Student: The target is sulfurtransferase complex subunit TusB, from Gammaproteobacteria.

Target sequence: MQLHILNSSASLSRCQSSISDTDSIILIEDAVVLSTSILQKVSASIAVFALNDDLARRGINPPDRIKALSFSEFVDLCADHTQCLSW

Starting minibinder: SNARLRATYESRNIDVTIYFNRRDRPGGPPLYAFLFFIRDKREGGDPASLPKSTVPIASDDLDEIRRKLRASFSDFPEDVEDIYEIVLELIRAQ

Predicted structure:
């Protein structure tokens, strides 16, 4: 339903109480470092994405469950949600 | 091959972070893709704890981009024209 956009390693703690089981998460910028831990902290029903350019710049290979997106796909993902919140 | 560009706009009522990239398309004009991360400063509270709203705009048509900006920022008519000038600068920079 909602897309939560996390841009720092601290973003998850700011949004965690606001995440519903039908929501999605995308990791951008420094928040891509969370890809190694976030799947242990959120419901399995929540789709998790990350920006490919931000992963590549940091040398991070995400787990299979986390889909890496181009910026253009990120814009399309935002358009597919009823509300997008950046934390 | 294009790097994502970033710009900011600040006024008394609103802070906006703008991300932009151009997507070249085979057989067509380029697609201009923007994300606007918006903090409405008219509401009080702790800015560090409040999320920013996000507006996506993707189009190959500058008139459509301007119309969508005006719709998304209808509460901020003085700001939206300044934001559109930044949009034009980002497009020209690529």
């Amino acid at each position: 339903m909602q897309l939560h956009i996390l841009n720092s390693s601290a973003s998850l703690s700011r949004c965690q109480s606001s995440i519903s089981d039908t929501d999605s998460i995308i990791l951008i910028e420094d928040a891509v470092v969370l890809s190694t831990s976030i799947l242990q902290k959120v419901s399995a029903s929540i789709a998790v994405f990350a920006l490919n350019d931000d992963l590549a710049r940091r040398g991070i290979n995400p787990p299979d469950r986390i889909k890496a997106l181009s910026f253009s796909e990120f814009v399309d993902l935002c358009a597919d949600h009823t509300q997008c919140l950046s934390w | 091959s294009n790097a994502r560009l970033r710009a900011t706009y600040e006024s008394r009522n609103i802070d906006v972070t703008i991300y932009f990239n151009r997507r070249d398309r085979p057989g067509g004009p380029p697609l201009y893709a923007f994300l606007f991360f918006i903090r409405d400063k008219r509401e009080g509270g702790d800015p560090a704890s409040l999320p920013k709203s996000t507006v996506p705009i993707a189009s190959d048509d500058l008139d459509e981009i301007r119309r969508k900006l005006r719709a998304s920022f209808s509460d901020f008519p003085e700001d939206v024209e300044d934001i559109y000038e930044i949009v034009l600068e980002l497009i020209r920079a690529q």

Tutor: All structures and effects on binding here are computed predictions, not measurements.

Student: What happens with methionine in place of the binder's Phe37?

Tutor: Predicted affinity rises sharply, and this mutant becomes the template, the design that further substitutions build on and are compared with. On the binder's third strand, phenylalanine lies against the target's Ile5, Ile28 and Ser86, whereas methionine keeps only Ile5 and Ser86. Added contact cannot explain the gain, but a slimmer, flexible hydrophobic chain may fit more comfortably.

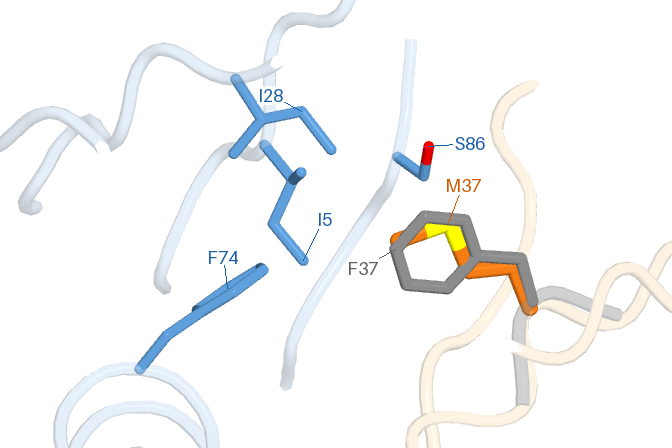
Methionine (new, orange) in place of Phe37 (old, gray), with the target's Ile5, Ile28, Phe74 and Ser86 in blue. These views use one predicted model apiece and draw its polar contacts as dashes; the text goes by what most predictions agree on, which may be fewer bonds.

Student: And isoleucine in place of Ala33?

Tutor: It scores far below the template, so alanine stays. Also on the third strand, alanine only grazes the target's Phe71 and Val75, while isoleucine presses against both and against Ser72. Elsewhere, binder Arg6 gains a salt bridge to target Glu29, and binder Tyr19 meets target Ile28. These extra contacts do not account for the loss; perhaps isoleucine's shape fits poorly.

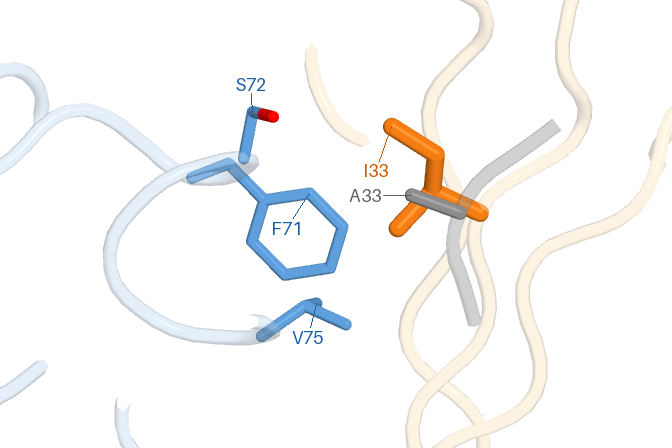
Isoleucine in place of Ala33, beside the target's Phe71, Ser72 and Val75.

Student: What about lysine in place of Leu35?

Tutor: That is predicted to be severely damaging and is dropped. Leucine reaches from the third strand into a hydrophobic patch formed by the target's Phe71, Phe74, Val75 and Cys78. With lysine, the binder cannot be placed reliably on the target, plausibly because burying a charge there is costly.

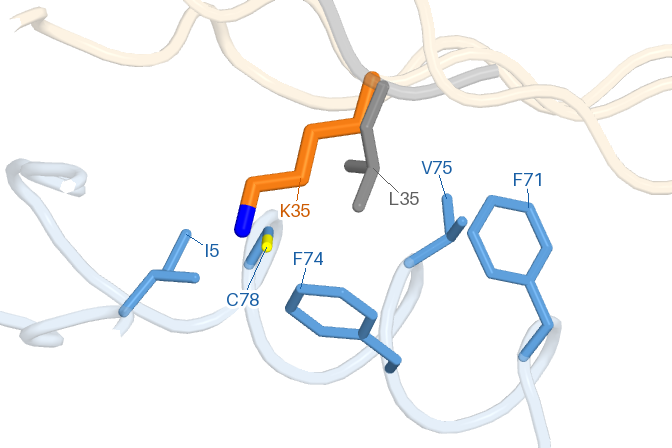
Lysine in place of Leu35, overlaid on the template's pose, with the target's Ile5, Phe71, Phe74, Val75 and Cys78.

Student: How does tryptophan in place of Lys52 fare?

Tutor: This mutant is expected to be a much weaker binder, so lysine remains. On the fourth strand, Lys52 forms a main-chain hydrogen bond with the backbone of target Ser86. With tryptophan, that gives way to a backbone hydrogen bond to target Asn7, suggesting that the bulky ring disturbs the pairing between binder and target strands.

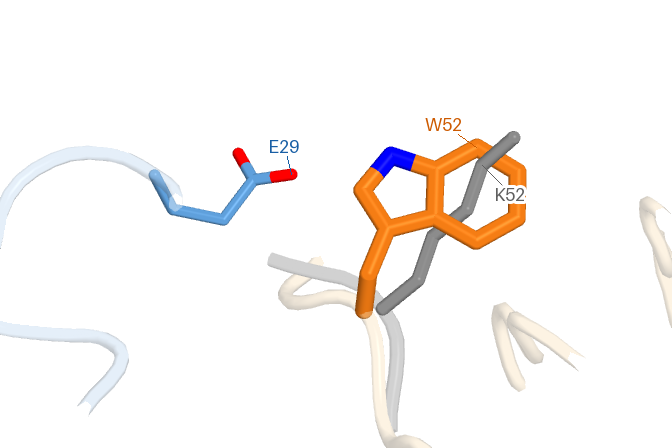
Tryptophan in place of Lys52, with the previous binder overlaid on the new pose and the target's Glu29 shown.

Student: What does tyrosine in place of Arg4 do?

Tutor: Predicted affinity rises, and Tyr4 joins Met37 in the template. In this binder loop, arginine forms a salt bridge with target Asp54 and touches Phe71, but sits near the target's similarly charged Arg57. Tyrosine hydrogen-bonds to Asp54 and rests against the target's Leu51, Asp53, Asp54 and Phe71. It probably relieves repulsion while covering more surface. The contacts of binder Arg6 with target Glu29 and binder Tyr19 with target Ile28 appear here too.

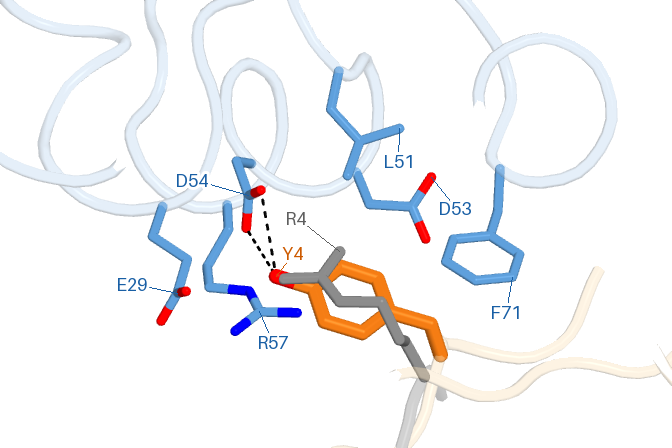
Tyrosine in place of Arg4, among the target's Leu51, Asp53, Asp54, Arg57 and Phe71.

Student: And serine in place of Lys52?

Tutor: It is predicted to be tolerated, with no real change, so the template keeps lysine. Serine preserves the backbone hydrogen bond to target Ser86. Together with the tryptophan result, this suggests that strand pairing matters more here than lysine's charge or length.

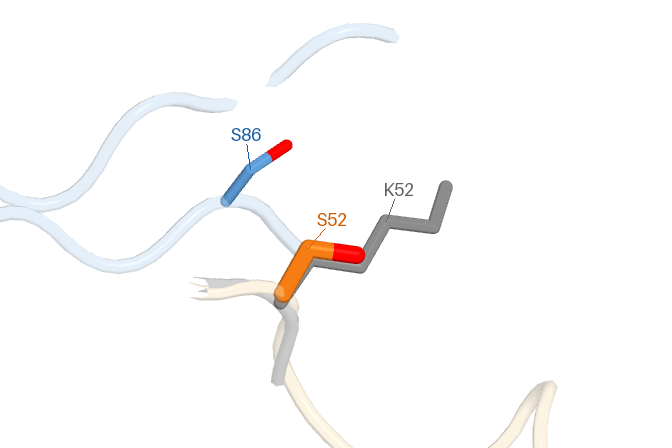
Serine in place of Lys52, next to the target's Ser86.

Student: What comes of tryptophan in place of Phe34?

Tutor: Predicted affinity falls steeply, and the template is unchanged. Either ring at this third-strand position only brushes target Val75, and binder Ala33 gains contact with target Phe71. The interface offers no clear explanation, though the larger ring might crowd the binder's own fold.

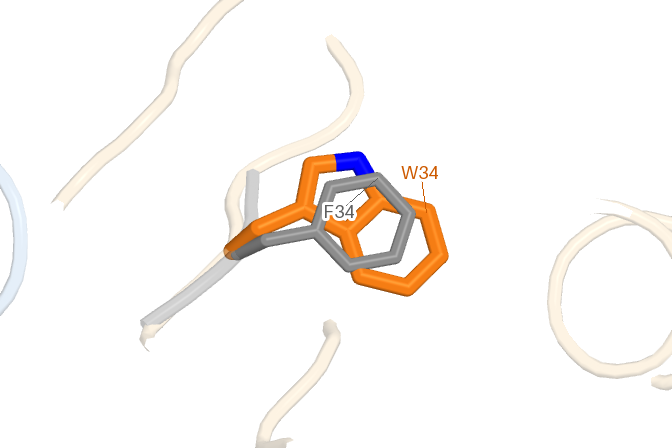
Tryptophan in place of Phe34, with no target residue near enough to show.

Student: How about tyrosine in place of Leu35?

Tutor: The mutant scores far below the template and is set aside. Leucine nestles against the target's Phe74, Val75 and Cys78, whereas tyrosine leaves the arrangement of the complex uncertain. The patch seems to suit a moderately sized aliphatic group better than either a charge or a large ring bearing a hydroxyl.

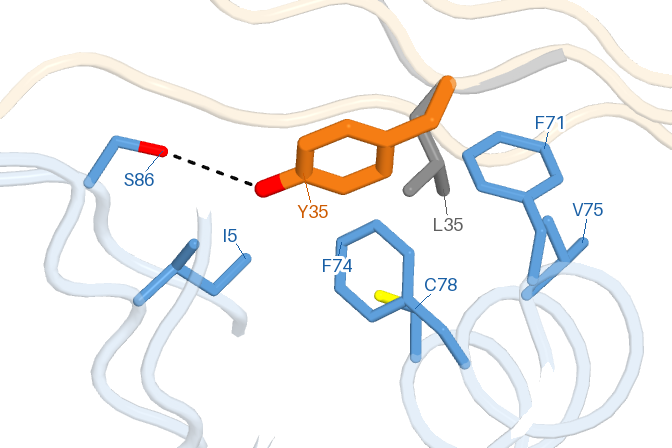
Tyrosine in place of Leu35, with target residues including Phe71, Phe74, Val75 and Cys78.

Student: What is the effect of threonine in place of Asn2?

Tutor: Predicted affinity holds about level, and asparagine stays. This loop residue makes only glancing contact with target Asp53, and threonine has no consistent partner, so the position appears to contribute little.

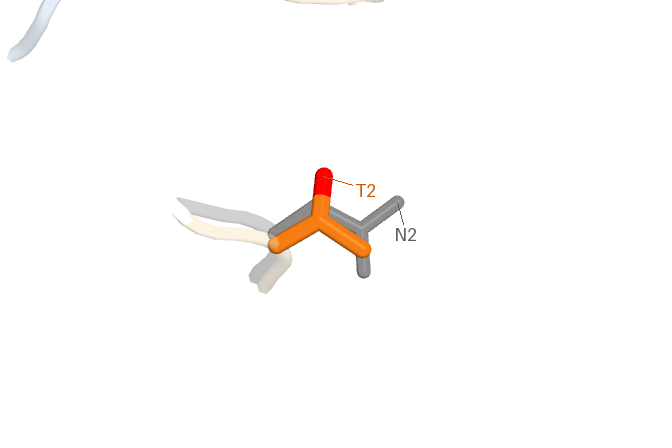
Threonine in place of Asn2, with no target residue within drawing range.

Student: And lysine in place of Tyr4?

Tutor: A much weaker binder is expected, so tyrosine is retained. Lysine still touches the target's Leu51 and Phe71 and forms a salt bridge with Asp54, but loses the ring's close fit against Asp53 and Asp54. Like arginine, it brings positive charge near target Arg57, which may offset the salt bridge.

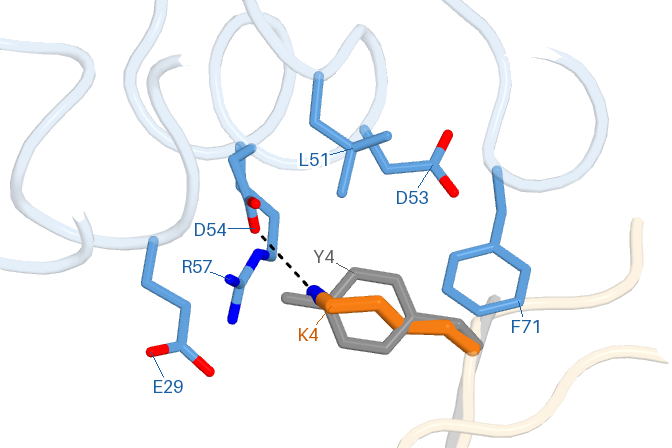
Lysine in place of Tyr4, among the target's Leu51, Asp53, Asp54, Arg57 and Phe71.

Student: What about leucine in place of Tyr4?

Tutor: This too is predicted to be very damaging, and Tyr4 stays. Of tyrosine's target partners, leucine keeps only Phe71. Binder Arg6 also loses its salt bridge to target Glu29, and binder Tyr19 no longer leans on target Ile28 and Glu29. Being uncharged is apparently insufficient; tyrosine's reach and hydroxyl probably matter as well.

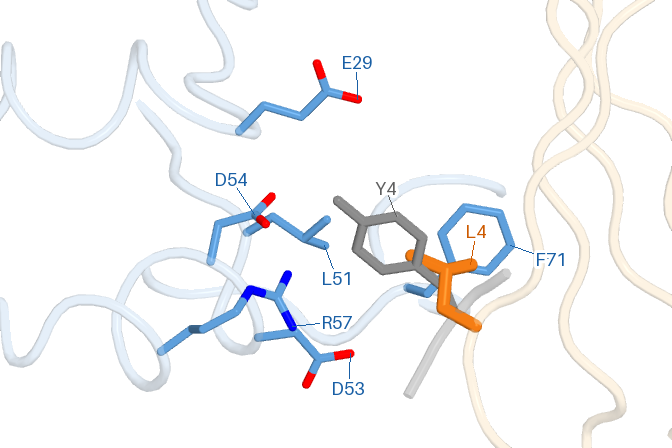
Leucine in place of Tyr4, with the target's Glu29, Leu51, Asp53, Asp54, Arg57 and Phe71.

Student: How does leucine in place of Phe20 compare?

Tutor: It scores far below the template and is not kept. Both residues, on the second strand, scarcely reach target Phe71. Binder Ala33 gains contact with that ring, while binder Tyr19 loses target Ile28. Those shifts do not clearly explain so large a drop; phenylalanine may support the binder's own structure.

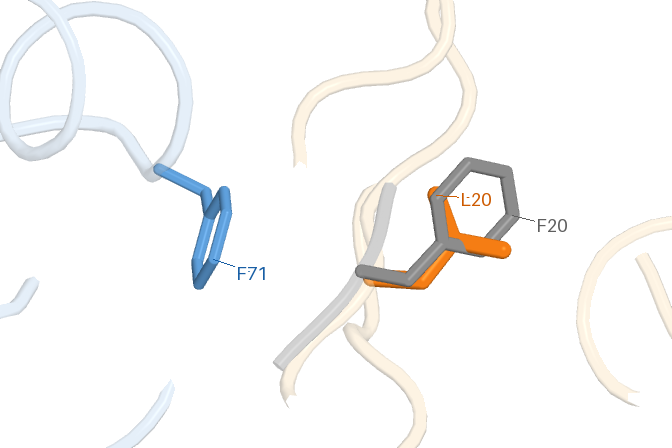
Leucine in place of Phe20, with the target's Phe71.

Student: And leucine in place of Ala33?

Tutor: That is predicted to be advantageous, and Leu33 enters the template alongside Tyr4 and Met37. Alanine touches target Val75 in the outgoing template, whereas leucine settles against target Phe71 and Ser72. Isoleucine reaches these too, so the difference may lie in shape: leucine branches farther from the backbone. The two are tried on different templates, however, which limits the comparison.

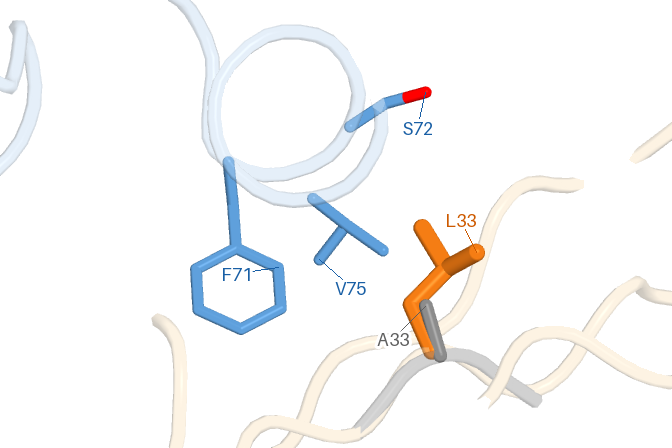
Leucine in place of Ala33, beside the target's Phe71, Ser72 and Val75.

Student: What happens with isoleucine in place of Asn21?

Tutor: Predicted affinity falls a long way, so asparagine remains. Both side chains meet target Phe71 from the second strand, and in the mutant binder Leu35 touches that ring as well. The contacts leave the loss unexplained.

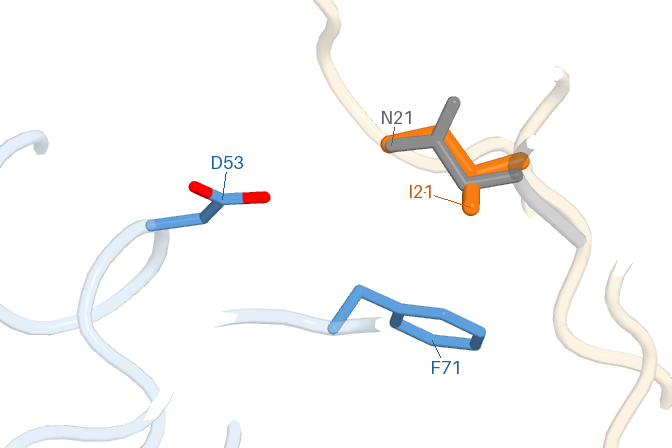
Isoleucine in place of Asn21, near the target's Asp53 and Phe71.

Student: What about serine in place of Phe34?

Tutor: It scores about level with the template, which keeps phenylalanine. Contact with target Val75 is marginal either way. Since serine is tolerated and tryptophan is not, excess bulk seems a greater concern here than losing the ring.

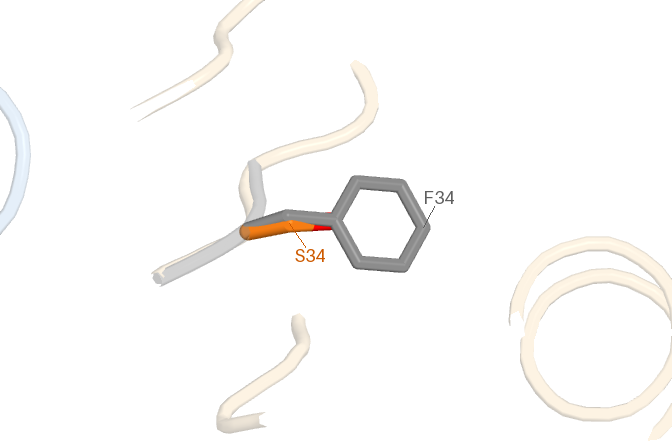
Serine in place of Phe34, with no target residue close enough to appear.

Student: And valine in place of Ala58?

Tutor: Predicted affinity is essentially unchanged, and alanine stays. Either residue on the fourth strand just skims target Val75. Binder Pro56 loses contact with target Ala79, at no evident cost.

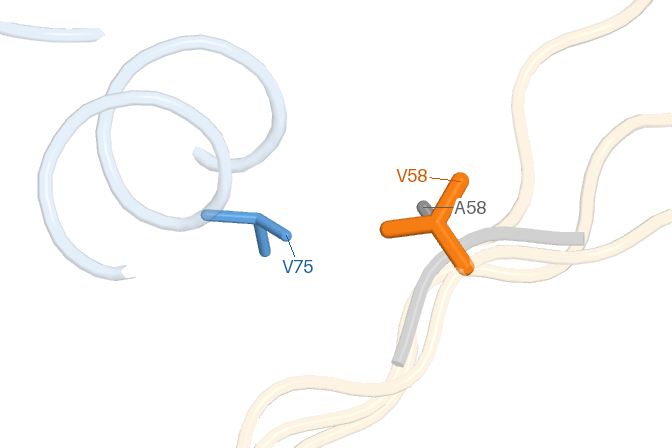
Valine in place of Ala58, near the target's Val75.

Student: Which design comes out best overall?

Tutor: The one carrying Tyr4, Leu33 and Met37. It is expected to be a far stronger binder than the starting design, and its interface is modelled with confidence.

Final minibinder: SNAYLRATYESRNIDVTIYFNRRDRPGGPPLYLFLFMIRDKREGGDPASLPKSTVPIASDDLDEIRRKLRASFSDFPEDVEDIYEIVLELIRAQ

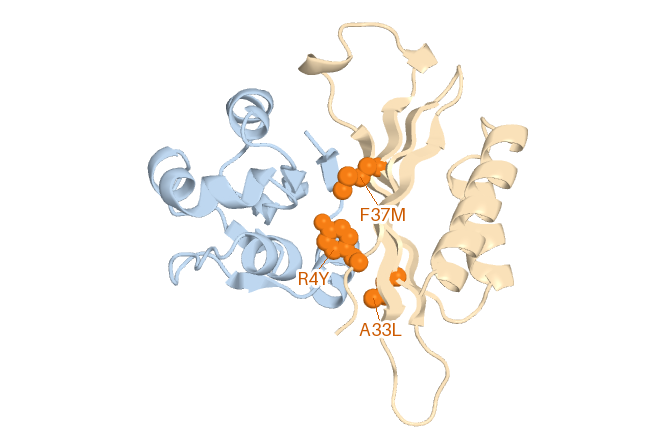
The whole final complex, with the target pale blue, the binder pale orange and side chains that differ from the start as orange spheres.

Student: So what does TusB want from a binder?

Tutor: The predictions favor well-fitting hydrophobic side chains along the binder's third strand: leucine at 33 against target Phe71 and Ser72, leucine at 35 against target Phe74, Val75 and Cys78, and methionine at 37 against target Ile5 and Ser86. At binder position 4 they favor tyrosine, which offers a broad ring and, in the final model, hydrogen bonds to target Asp54 and Arg57.

Binder residues 52 and 54 pair through their backbones with target Ser86 and Cys84, and either lysine or serine serves at 52. Binder Arg6 and Tyr19 engage target Glu29, though no substitution tests them directly.

Within the binder, the predictions also favor keeping Phe20 and Asn21, and avoiding positive charge or leucine at 4, isoleucine at 33, lysine or tyrosine at 35, and tryptophan at 34 or 52. Suitable shape and chemistry appear to count for more than simply touching more of the target.